Q: What surface of the target does the binder cover?

A: The target is an SCP2 domain-containing protein from Candidatus Lokiarchaeota. The helical minibinder covers a helix rich in methionine and other nonpolar residues, along with a neighbouring strand and the start of another helix. All structures and binding effects here are computed, not measured, and may be mistaken.

Q: Here are the sequences.

Target: MSFPKTEVRRGFAGMLWMQMERLNRNDKFKELYKDAKLTILYNLTDQPYGALIIVDKGTINVKHVKNDKETLKNQKVDASMSCRAELFFVLGGGQMSKIRMMGKMLTGKLKIKGAKKMQELQKIMALLG

Starting binder: SEDEDAIDAFDYFLDEGEEDFDFSEDVKRELDELIKEAAEFYKKVDSEEVKKAIVEKLVKIIKKYKPDLDEDAIREDIKNKIEELMNS

In silico complex, binder last:
């Protein structure tokens, strides 16, 4: 395991980092998650890269991760969300009803592993707002 | 299969938001669209296990919005609607 000092953050991971890096200066986040250890994968199935969100002892980092089967298979994560990029942004924008989200899950267009941990990330992101 | 991993998240998120399950005209319309989407997916899958899971997931959703209906009656209605949509 490595702890990189300089991160490659391009495309989707760069966009998430620009939104999330403020959490590292958010006192509520740092207090609430000071003992947390949480790693979550956003897999954009139609894009060459996804993002790995790492919450560790009151800090958050976002890493660029290549979207290929071998790389994703070897990722150790607590939760993951896999879908096309357009669906990710519709969900993040709050533009989808619960019934429609359940339909995307039912039809395999939205795949979530570790739902409780994924919901925890949503609570973390809500601190930005 | 890969669809099996999504089942646990499905149950979690279905149960998570029990604040207000109101059967409005908008909900009725969305449930109708959901059944159409599910029928289209049903046509594409080869696995009888996945087909059965589609029906059971629809039963779970509809039961949340119509809790007074018998689950077996919901299941039969869903099967009939899927059959009609597959034959149209």

The binder has 88 residues, so any higher number belongs to the target. What does F10N do in the binder's first helix?

A: It is expected to reduce affinity greatly. F10 rests against the target's M102 and M105, whereas the mutant has no reliable predicted binding position. A small polar amide probably suits these greasy methionines poorly.

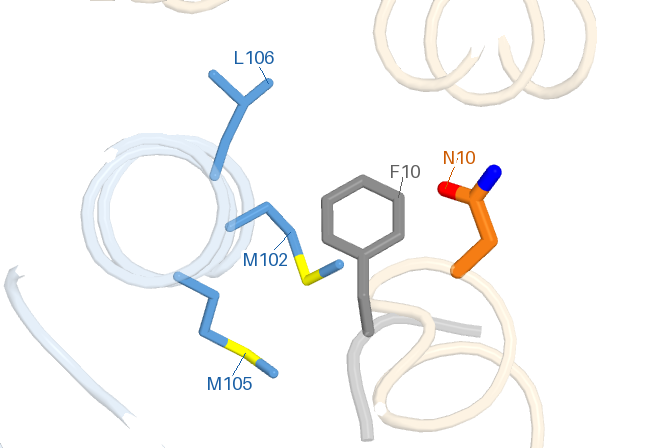
F10N is overlaid on the earlier pose near M102, M105 and L106, with the old side chain gray, the new one orange and target residues blue. Throughout, dashed lines are the polar contacts of just the one model drawn; a bond that most other predictions lack is treated as absent in the text.

Q: What about D8E, Y12V and F13L, in the same helix?

A: Together they are expected to enhance affinity, giving the best design so far. V12 keeps the tyrosine's packing on A115 and Q119 but not its hydrogen bond. L13 leaves I112 and A115 and reaches M102, while E8 only grazes A115. Binder E16 trades a hydrogen bond to Q119 for a salt bridge with K98. Smaller side chains may let the helix settle differently, but no substitution can be credited alone.

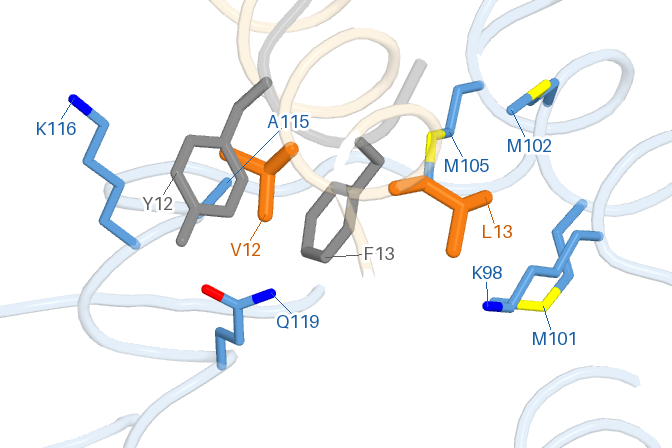
F13L and Y12V are shown with target K98, M101, M102, M105, A115, K116 and Q119.

Q: And adding E8S, E30N, E33A and E37K?

A: A large reduction in affinity is expected, and the mutant cannot be placed with confidence. E30, E33 and E37, on the second helix, all meet the target's R100. Removing their negative charges and adding a lysine plausibly makes that arginine an unwelcome neighbour.

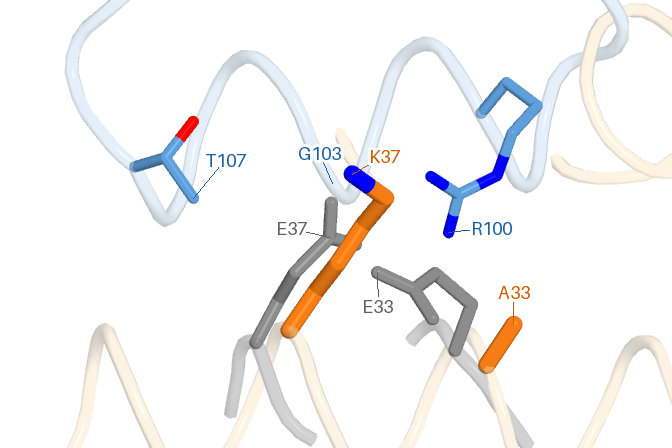
E37K and E33A are overlaid on the earlier pose beside target R100, G103 and T107.

Q: What if E37K comes with E19G and K52E?

A: This is expected to reduce affinity. K37 still lies against G103 and T107, but the salt bridge to R100 is gone. G19, in a loop, gives up another to K98, and position 52 has no lasting target contact either way. The lost charge pairs are a likely cause.

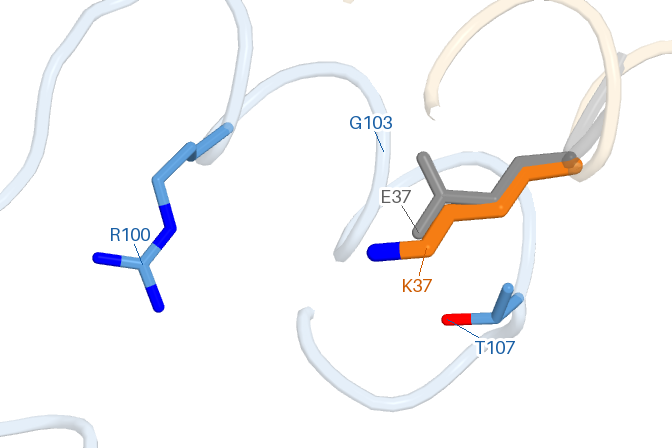
E37K appears with target R100, G103 and T107.

Q: How does F10M fare?

A: It is expected to enhance affinity and becomes the best design so far. F10 touches M102 and L106 in the preceding design, and M10 adds M105, although binder L13 and L14 lose some packing. A flexible nonpolar chain may fit this patch better than a rigid ring.

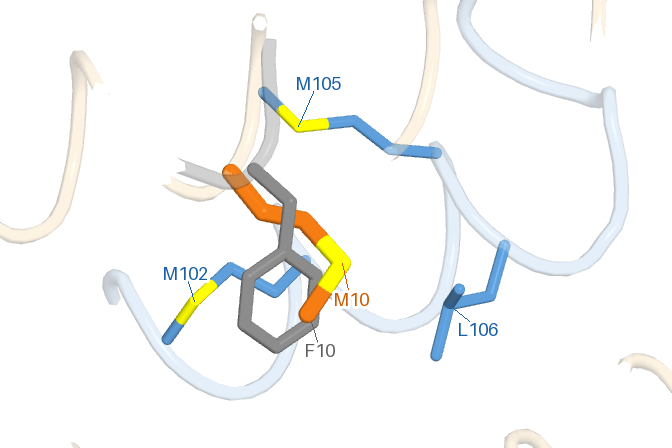
F10M is shown against target M102, M105 and L106.

Q: What comes of A9T, M10H and L31A?

A: Affinity is expected to drop steeply, with no dependable binding arrangement. A9 packs against M105 and I112, M10 against its nonpolar patch, and L31 against I99. Adding polarity at the first two and shortening the third probably undermines the hydrophobic interface.

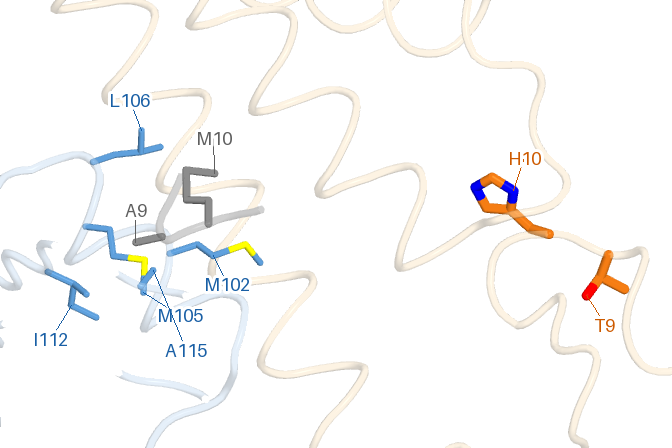
M10H and A9T are overlaid on the earlier pose with target M102, M105, L106, I112 and A115.

Q: And E16Q, E37A, F41Y and I61L?

A: Expected affinity is about the same, so they are not kept. Salt bridges to K98 and R100 disappear, but Q16 hydrogen-bonds to K98 and Q122. Y41 stays on L106, and L61, in the third helix, adds I99 to its M102 contact. Gains may offset losses, and those bridges appear dispensable in this combination.

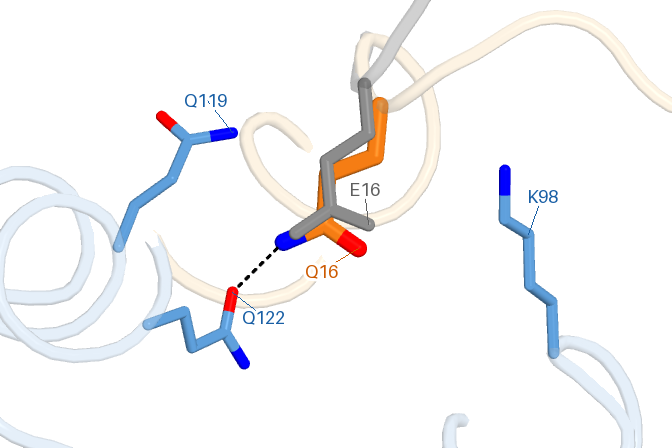
E16Q is drawn with target K98, Q119 and Q122.

Q: What does M10V do?

A: It is expected to reduce affinity sharply. V10 touches the same M102, M105 and L106, so its contacts don't explain the result. Elsewhere, binder L34 leaves M102 and E37 loses its bridge to R100. Short, branched valine may fill the space less well, and it generally favours helices less than methionine does.

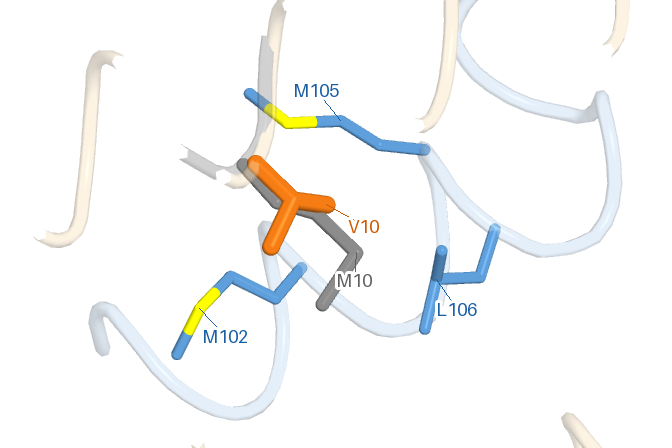
M10V is shown beside target M102, M105 and L106.

Q: How about A6P, E30D, E33R and F41L?

A: These are expected to reduce affinity greatly, leaving the binder's position uncertain. Proline may distort the first helix near M105. The shorter D30 may miss E30's hydrogen bond to S97, R33 puts positive charge beside R100, and L41 removes a ring from L106. Any of these could contribute.

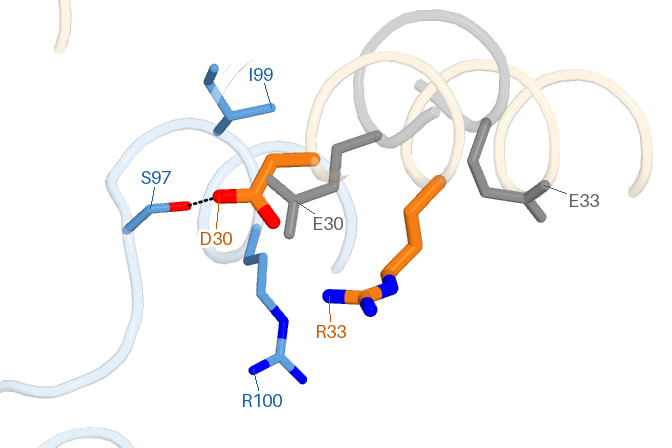
E30D and E33R are shown near target S97, I99 and R100.

Q: And E16I, E33D, E37G and F41M?

A: A steep loss of affinity is expected. I16 cannot pair with K98, D33 no longer reaches R100, and G37 loses its salt bridge, though M41 still meets L106. Unlike Q16 and A37 earlier, I16 offers no side-chain hydrogen bond and G37 may loosen the helix.

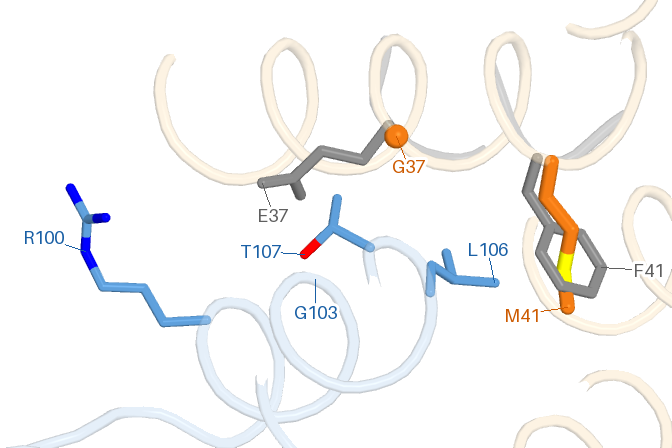
E37G and F41M appear with target R100, G103, L106 and T107.

Q: What does A6T do alone?

A: It is expected to leave affinity essentially unchanged and is not retained. Alanine just brushes M105, while threonine packs against M105 and L106. However, M10 loses M105 and E19 loses its bridge to K98, perhaps cancelling the gain.

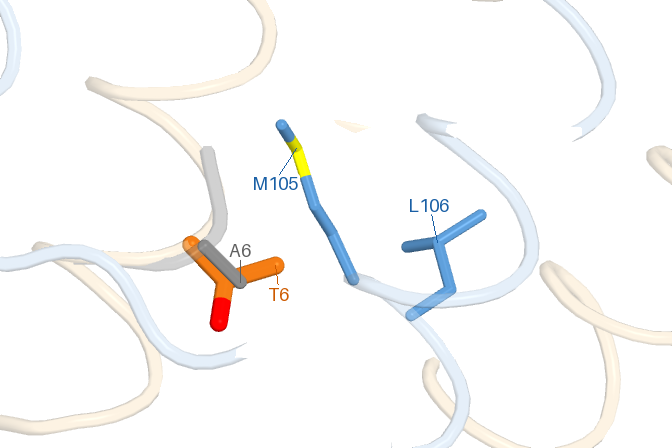
A6T is shown with target M105 and L106.

Q: And A6T with F21Y, L31I and I61L?

A: This mutant is expected to enhance affinity and is now the best design so far. T6 again meets M105 and L106, I31 keeps leucine's contact with I99, and L61 reaches I99 as well as M102. Loop position 21 has no persistent target contact before or after. A closer fit around I99 may help, but I61L also appears in a neutral mutant, so the benefit can only be assigned to the set.

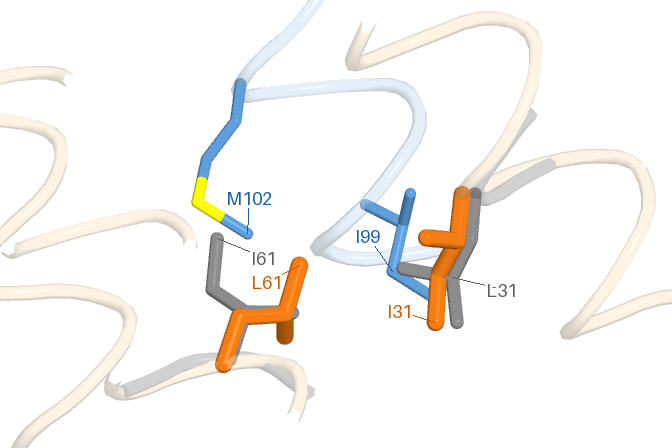
I61L and L31I are drawn with target I99 and M102.

Q: What about E2A, near the binder's N-terminus?

A: No real change in affinity is expected, and E2 stays. Alanine gives up the salt bridge with K111, suggesting that this pair, probably exposed to water, contributes little.

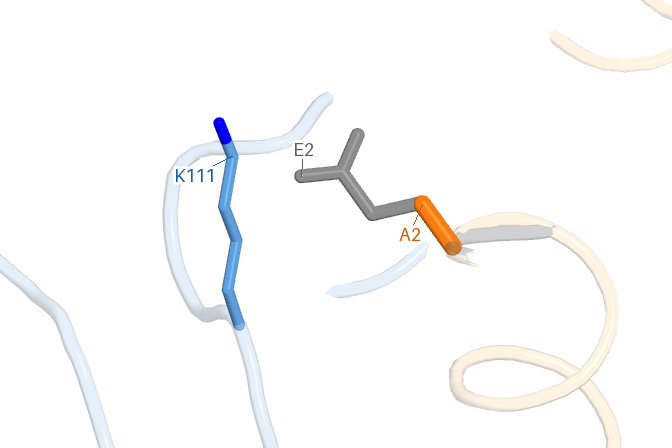
E2A is shown beside target K111.

Q: How do D5E, L14F, E18A and E33M fare?

A: They are expected to reduce affinity. E5 keeps the K113 contact and adds a hydrogen bond to G114's backbone, while F14 and M33 keep their predecessors' contacts with M102 and R100. But A18 loses a light touch on K98, and binder E16 and G17 lose their bonds to that lysine. Those losses may matter, even though E19 regains its bridge there.

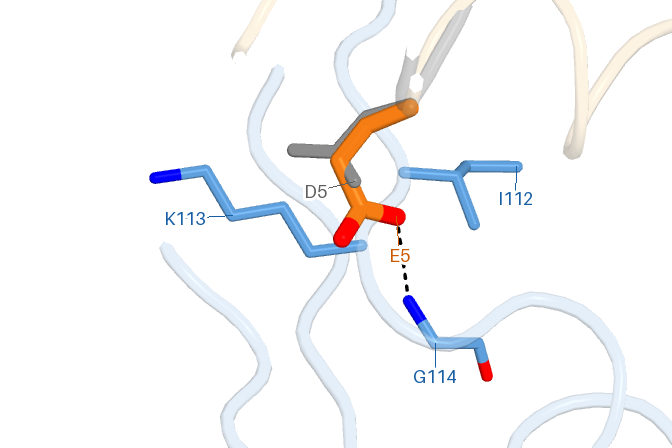
D5E appears with target I112, K113 and G114.

Q: And E8Q?

A: Affinity is expected to hold steady, so E8 remains. Both side chains only skim A115 and K116, and charge seems unimportant at this edge.

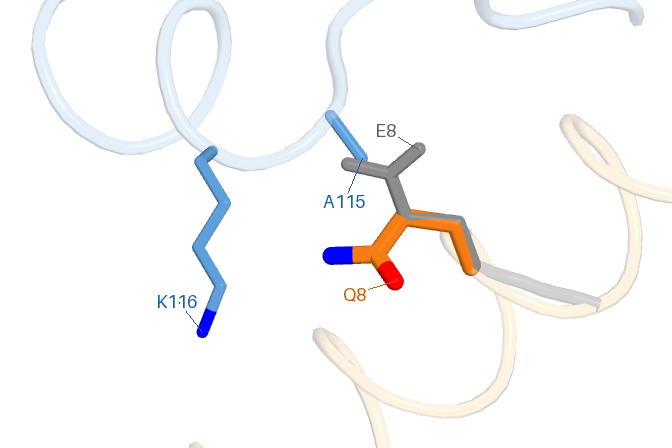
E8Q is shown near target A115 and K116.

Q: What happens with E8F, I31E and L34G?

A: A large reduction in affinity is expected. F8 gains packing on K116, but E31 hardly reaches I99, and G34 gives up leucine's packing across I99, M102 and L106. A charge and a gap in this nonpolar region probably outweigh any gain at the edge.

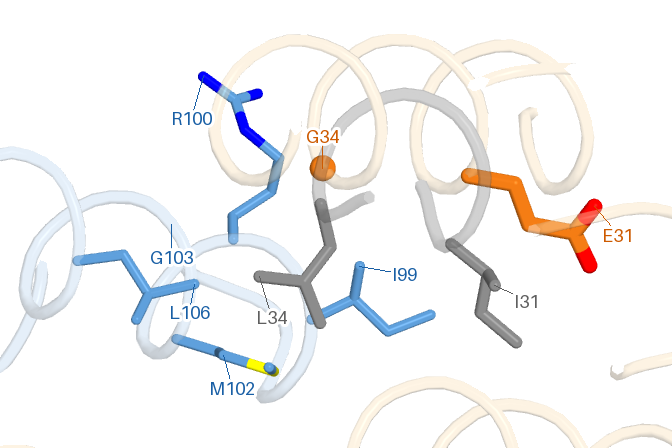
L34G and I31E are drawn with target I99, R100, M102, G103 and L106.

Q: Which design is best overall?

A: The one carrying A6T, D8E, F10M, Y12V, F13L, F21Y, L31I and I61L. It has a confidently modelled interface and is expected to enhance affinity greatly over the start.

Final binder: SEDEDTIEAMDVLLDEGEEDYDFSEDVKREIDELIKEAAEFYKKVDSEEVKKAIVEKLVKLIKKYKPDLDEDAIREDIKNKIEELMNS

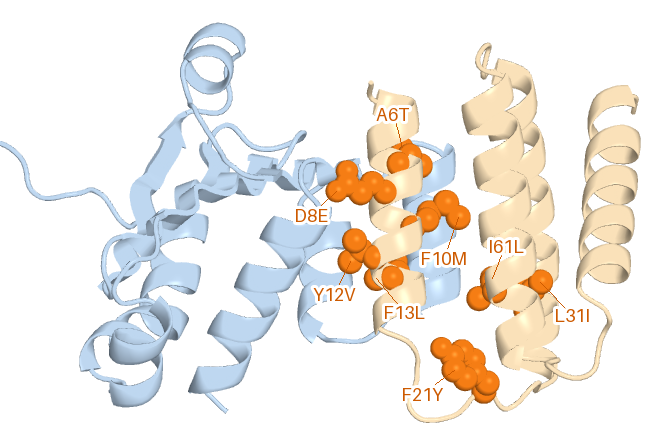
The whole final complex shows the target in pale blue, the binder in pale orange and the side chains that differ from the start as orange spheres.

Q: What does this target want from a binder?

A: The predictions favour nonpolar cover over the target's I99, M102, M105 and L106. Binder position 10 has the clearest preference: methionine beats phenylalanine, while valine and asparagine do badly. Aliphatic side chains at 13, 31, 34 and 61 complete this core, with valine at 12 beside A115, though evidence for these comes from combined substitutions.

Around the core, the predictions favour glutamates at 30, 33 and 37 facing R100, and a polar partner for K98 at 16. Not every salt bridge is needed, and charge at 2 and 8 matters little. They argue against polar or very small residues in the core, positive charge near R100, and proline or glycine within the contacting helices.